Engineer: A tryptophan sits on a helix in the binding site of our target, a winged helix-turn-helix transcriptional regulator from the Terrabacteria group.

The target sequence is: MGANANAESAAAVVDRGLRALADGNRRAILAAVRDEPRAVGELAGTLALSQQVVSHHLRVLRDAELVEETRDGTRHLFAVRTDGLVAVRDYLDRFWPTHLARLKAAVEGGARNRGGDPAHEHGDGDASAGRGHPRA

The starting design, a 75-residue minibinder, is: SDRYRRYLTEEDKMLEVISVFVLSIFYGEMVPPGSEKLKLIDALKKKYFNKLANGEYKGVVENFNKEAKEIVESN

A model of the two together, with the target as the first chain:
Amino acid sequence: MGANANAESAAAVVDRGLRALADGNRRAILAAVRDEPRAVGELAGTLALSQQVVSHHLRVLRDAELVEETRDGTRHLFAVRTDGLVAVRDYLDRFWPTHLARLKAAVEGGARNRGGDPAHEHGDGDASAGRGHPRA
Amino acid sequence: SDRYRRYLTEEDKMLEVISVFVLSIFYGEMVPPGSEKLKLIDALKKKYFNKLANGEYKGVVENFNKEAKEIVESN
């Protein structure tokens, strides 16, 4: 929803989101606005950053469709934009299953008893322990 | 194998961090602000950030997702 796919590719939208999220201050800003919309001054105070730095980060986040600006009277407030996060999450979900599958195949993969789901959930270091039965 | 764990690129490490972060925001939006569930999700995020900082990459995102979902869906 946040992205106009006809104006730019879906890959470009996701890439912009990933780049925006690579910065720790931008992640802190998103976390700060998760619970309620906040103004630049509030964010600057909370994060111990200048208002100029926060405004720059908010522009990057807005361009990545991860925040939206709303108005409360004369105040400009910023809130997390969940539909922008869904696009990034959907991309990462595809990467994770593929990445995990390659990792498991490289190690052993095979004959794990993970057909019973609990073995994967027991994976407190026993992720490779699909080699037969729980006791061995 | 060890080669995958030992040779993760900085981009791969960044994707793990971003993934845990994004999931924490997503699941956090599914519970009331200030709730005990939100506190549990934030603590879970911190746990997995510590794992990543210590070089523990095995199953991090998958396990975070499963545990966070369980928190949201719990009684």

How do they fit together?

Analyst: Every structure and outcome here is a prediction from a modeled interface, not a measurement. The binder's second helix lays M14, L15, I18, S19, F21, V22, I25 and F26 along a largely nonpolar, helical surface. Binder S19 and V61 touch that tryptophan, target W96, while binder L38 and D42 meet target R34, the latter through a salt bridge.

Engineer: Is S19V+V20L, in the second helix, harmful or helpful to the complex?

Analyst: Very harmful, by prediction. Binder S19 rests against target L92 and W96, while V20 has no stable partner. The variant has no reliable placement on the target, so contacts cannot explain the loss, and neither mutation can be blamed alone.

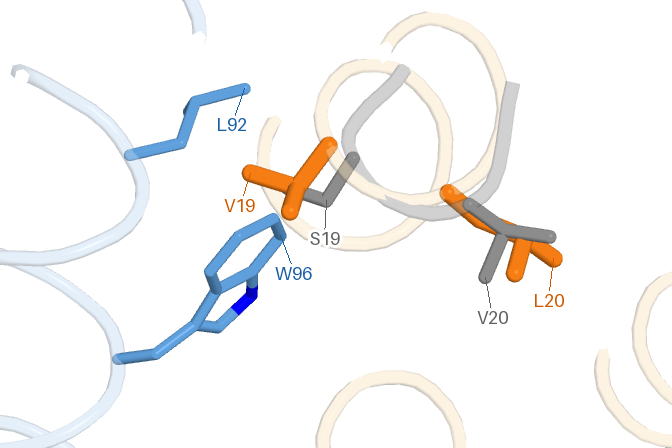
S19V+V20L laid onto the earlier pose, with old side chains in gray, new ones in orange, and target L92 and W96 in blue. Only one of the repeated predictions is pictured each time, with dashes for its possible hydrogen bonds; the text follows the consensus of the predictions, so the two can differ.

Engineer: Would the V22Q variant bind weaker than the starting design, or stronger?

Analyst: Much weaker, the prediction says. Binder V22 lies against target R89 in the middle of the contact face, and with glutamine no convincing complex forms. A longer, polar side chain probably fits poorly where it is shielded from water.

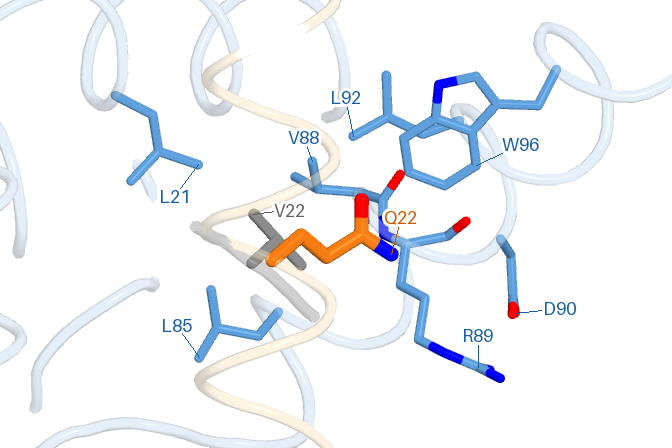
V22Q laid onto the earlier pose, near target L85, V88, R89 and L92.

Engineer: Hypothetically, would S19M+F26E make binding worse or better?

Analyst: Far worse as modeled, with no dependable pose. Methionine replaces the serine beside target L92 and W96, and glutamate replaces a ring lying on target V86 and R89. Losing that nonpolar cover may outweigh any attraction to the arginine, though the two mutations are not separated.

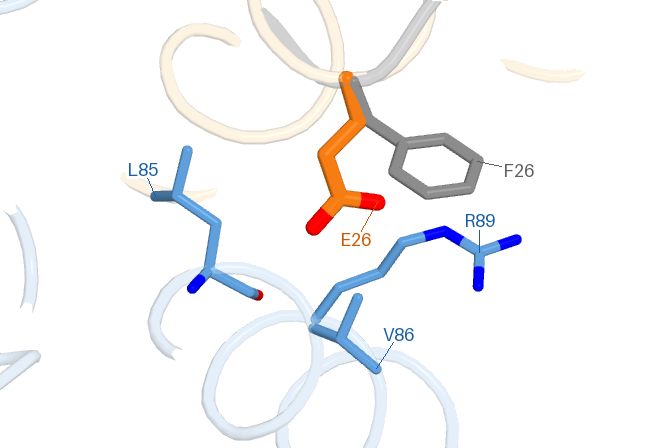
F26E laid onto the earlier pose, beside target L85, V86 and R89.

Engineer: Does F21L harm the complex or help it?

Analyst: It is predicted to harm it badly. Binder F21 spans target L21, R27 and L30, and with leucine the binder's placement becomes uncertain. Leucine is hydrophobic too, so this spot seems to need the ring's size or flat shape.

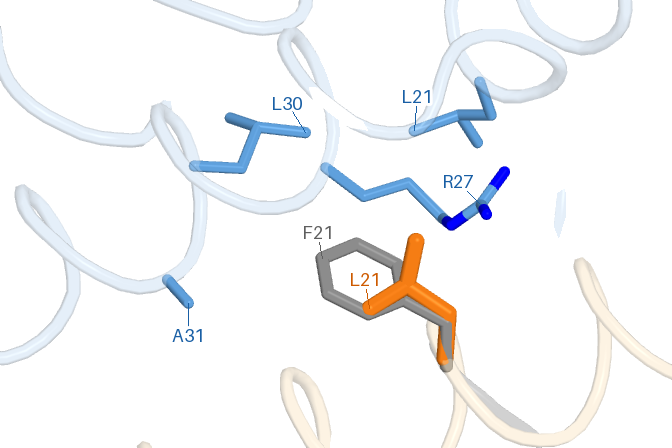
F21L laid onto the earlier pose, among target L21, R27, L30 and A31.

Engineer: Would F26N bind weaker or stronger?

Analyst: Much weaker is the expectation. Asparagine replaces the ring on target V86 and R89, and no clear binding arrangement remains. This single mutation suggests that a small polar group cannot supply the nonpolar surface needed at binder position 26.

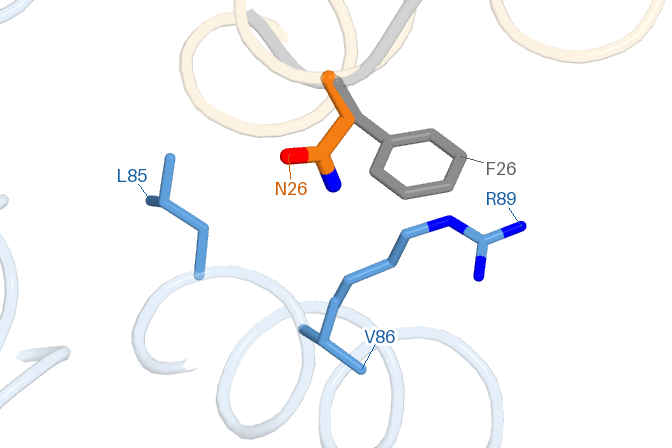
F26N laid onto the earlier pose, beside target L85, V86 and R89.

Engineer: Would E16F, earlier in that helix, make binding worse or better?

Analyst: Far better, by prediction. Binder E16 only grazes target W96, whereas phenylalanine packs against it, plausibly because an aromatic ring suits the broad indole. The pose shifts, and binder Y4, Y7 and L8 gain contacts with target V107, A106 and L103, respectively. This variant becomes the working design.

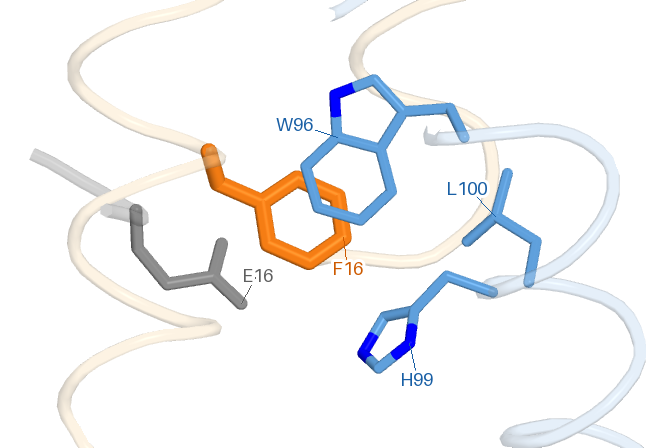
E16F with target W96, H99 and L100.

Engineer: Is R3S+I25D harmful or helpful?

Analyst: Severely harmful in the model, leaving no trustworthy pose. In the working design, R3 on the first helix touches target V107, and I25 on the second lies against target R34 and L85. Putting a carboxylate beside that leucine could be costly, but R3S may contribute too.

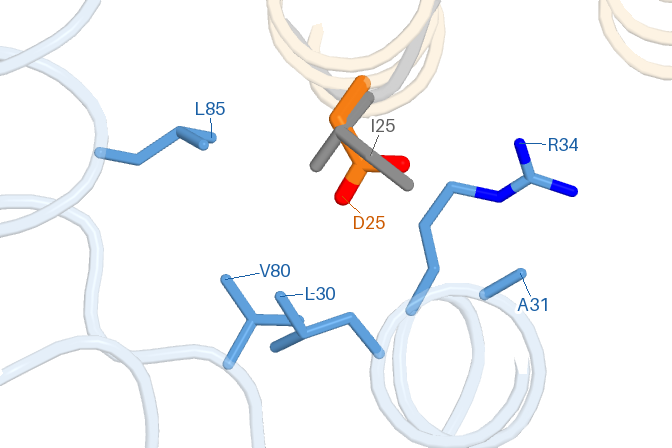
I25D laid onto the earlier pose, near target A31, R34, V80 and L85.

Engineer: Would S19K bind weaker than the working design, or stronger?

Analyst: Much weaker, as computed. In the working design, S19 hydrogen-bonds to target W96. Lysine trades that bond for packing on target L92 and W96 and a salt bridge to D93, but the pose shifts and binder L15 loses the tryptophan. The bridge may not repay placing a charge beside this nonpolar patch.

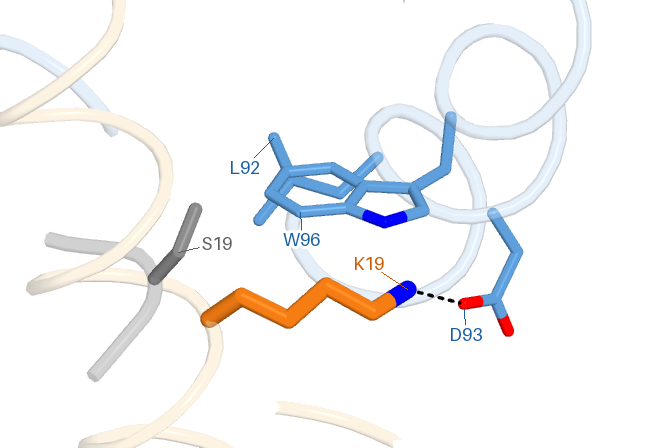
S19K with target L92, D93 and W96.

Engineer: Would F26Y make this binder worse or better?

Analyst: Worse, the prediction says. Either ring rests on target R89, while binder Y4 exchanges target V107 for L100. Those contacts do not clearly explain the drop, though the added hydroxyl may be unwelcome near target L85.

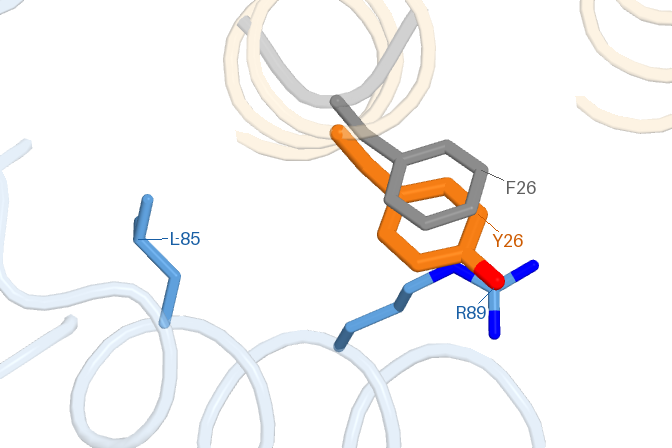
F26Y with target L85 and R89.

Engineer: Is M14W+V22R, both in the second helix, harmful or helpful?

Analyst: Predicted to be very harmful. Binder M14 touches target A22, binder V22 touches target R89, and the variant finds no credible fit. Tryptophan may crowd the alanine, and arginine may repel R89. The latter would agree with V22Q in disfavoring long polar side chains, but neither mutation is isolated.

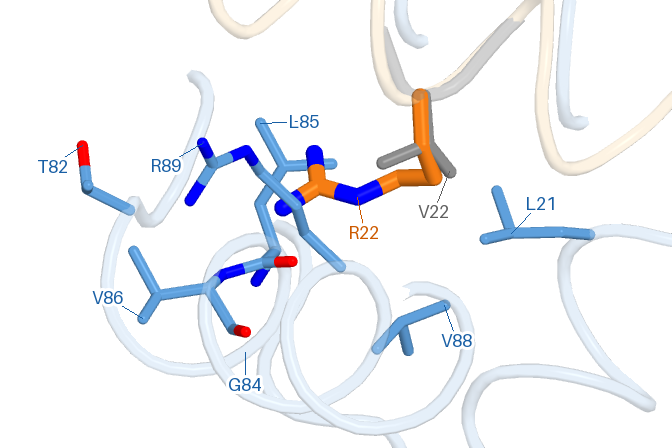
V22R laid onto the earlier pose, near target L21, L85, V88 and R89.

Engineer: Would S19Y bind weaker or stronger?

Analyst: Probably neither; predicted binding is roughly equal. Tyrosine gives up the hydrogen bond to target W96, lies against L92 and W96, and hydrogen-bonds to D93. As the pose shifts, binder I18 gains target A22, binder L15 loses target W96, and binder D12 loses its bond to target H99. Gains seem to offset losses, so bulk alone is no barrier here. Serine stays.

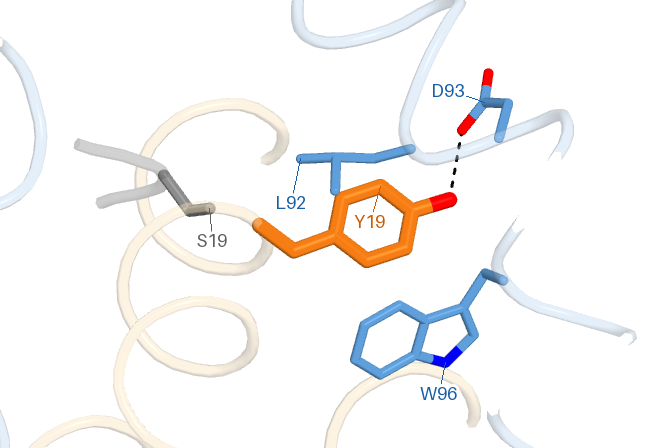
S19Y with target L92, D93 and W96.

Engineer: Hypothetically, would Y7N+F16Q make binding worse or better?

Analyst: Worse, as modeled. Binder Y7, on the first helix, covers target A106 and V107, while asparagine holds neither. Glutamine still touches target W96, but the pose moves. Binder Y4, L8 and D12 lose contacts with target V107, L103 and H99, as binder L23 gains target T98 and binder F26 and Y27 gain target L100. Either lost ring could be responsible.

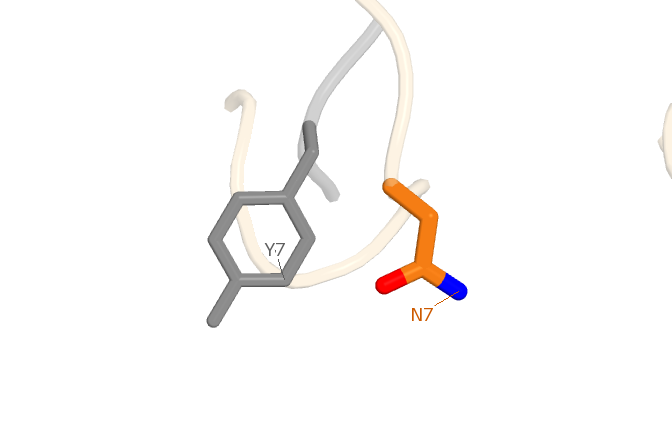
Y7N with the old binder laid onto the new pose and no target residue close enough to draw.

Engineer: Is R3D+F26L harmful or helpful?

Analyst: Helpful, by prediction, and both mutations join the working design. Binder position 3 touches target V107 either way. Where F26 reaches only target R89 in this background, leucine reaches T82, L85, V86 and R89. Binder Y4 also gains target L100, and binder L23 gains target R89. A branched aliphatic side chain may fit this patch better, although R3D could share the credit.

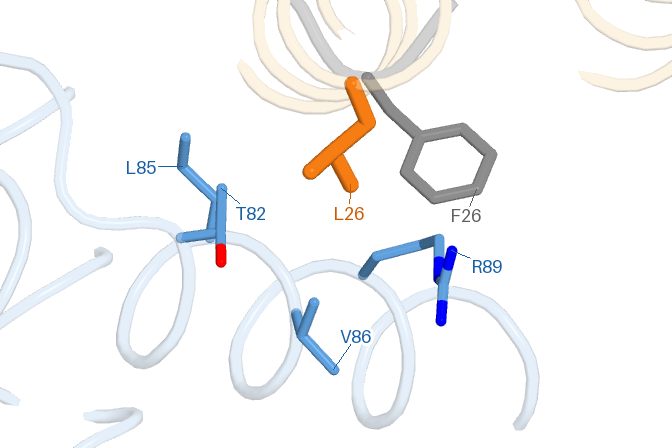
F26L with target T82, L85, V86 and R89.

Engineer: Would F16Q+I25L bind weaker or stronger?

Analyst: Weaker, the model suggests. Glutamine keeps target W96, and leucine keeps target R34 and L85 but loses A31. The pose shifts: binder D3 loses target V107 and binder Y4 loses target L100 and L103, while binder S19, L23 and L26 gain packing on target W96, T98 and L100. Both F16Q variants lose first-helix contacts, hinting that the phenylalanine helps position that helix.

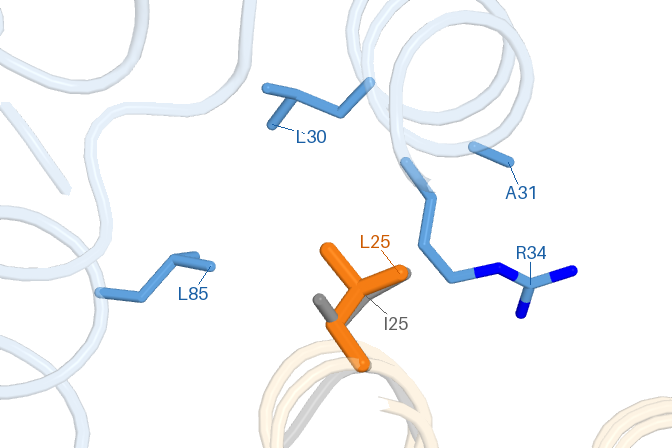
I25L with the old binder laid onto the new pose, near target L30, A31, R34 and L85.

Engineer: Would I25V make binding worse or better?

Analyst: Neither, as far as the prediction can tell. Valine retains target R34 and L85 and exchanges A31 for V80. A smaller branched hydrophobe apparently does much the same job, and the working design keeps isoleucine.

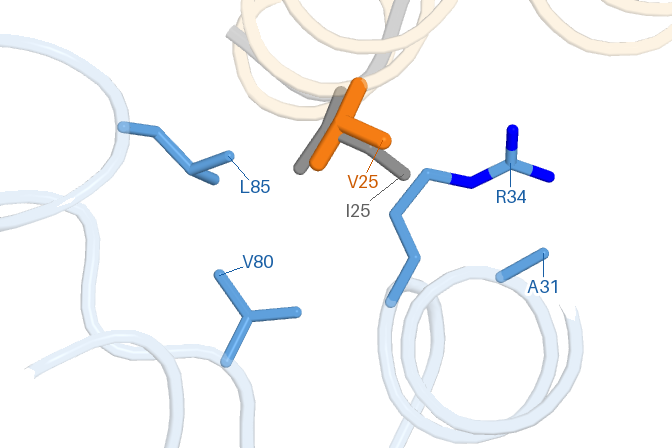
I25V with target A31, R34, V80 and L85.

Engineer: Is L23K, in the second helix, harmful or helpful?

Analyst: Neither; it is computed as roughly neutral, so leucine stays. Lysine preserves the packing on target R89 and adds a salt bridge to D93. However, binder Y4 loses target L100, and binder R6 comes near the like-charged target R114, which may cancel any benefit.

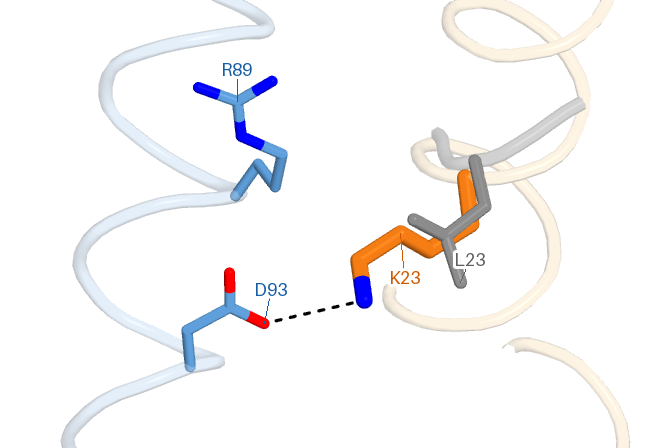
L23K with target R89 and D93.

Engineer: Would R5Y+E29R bind weaker or stronger?

Analyst: Stronger, by prediction, and both are carried forward. Binder R5, on the first helix, has no lasting contact, whereas tyrosine reaches target L100. On the second helix, E29 only brushes target R34, V80 and T82. Arginine lies along R34 and V80 and hydrogen-bonds to the R34 backbone, which may offset the like charges. Binder D3, Y7 and V61 lose target V107, A106 and W96, respectively. The gain cannot be assigned to either mutation alone.

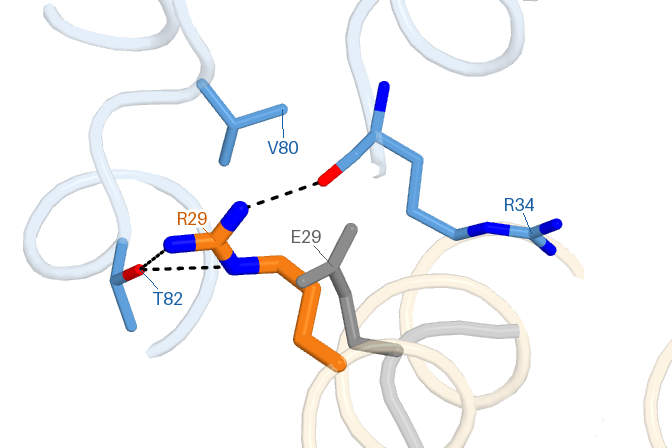
E29R with target R34, V80 and T82.

Engineer: Which design comes out best overall?

Analyst: The one carrying R3D+R5Y+E16F+F26L+E29R. It is predicted to bind far better than the start, with a confidently modeled interface.

Its sequence is: SDDYYRYLTEEDKMLFVISVFVLSILYGRMVPPGSEKLKLIDALKKKYFNKLANGEYKGVVENFNKEAKEIVESN

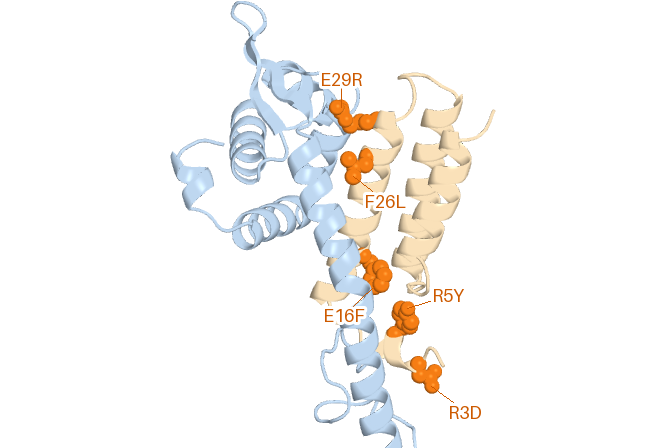
The whole final complex, with the target in pale blue, the binder in pale orange and side chains that differ from the start as orange spheres.

Engineer: What does this target want from a binder?

Analyst: The predictions favor a helix with a continuous hydrophobic face. The clearest gain comes from phenylalanine at binder position 16, against target W96, which also receives packing from binder L15 and a hydrogen bond from S19. Further along, they favor phenylalanine at binder position 21 on target L21, R27 and L30, valine at 22 on target L85 and R89, and isoleucine or valine at 25 on target R34 and L85. Binder position 26 fares best nonpolar, with leucine favored alongside R3D.

Around that core, binder Y4, Y5, Y7 and L8 cover target L100, L103 and V107, while binder R29, L38 and D42 surround target R34. Y5 and R29 are supported only as a pair.

The predictions argue against polar or charged side chains at binder positions 22 and 26, leucine at 21 and lysine at 19. Glutamine at 16 and aspartate at 25 also look unfavorable, though only from paired mutations. Neither salt bridge to target D93 improves predicted binding, so preserving the nonpolar packing appears to matter more than adding a charge pair.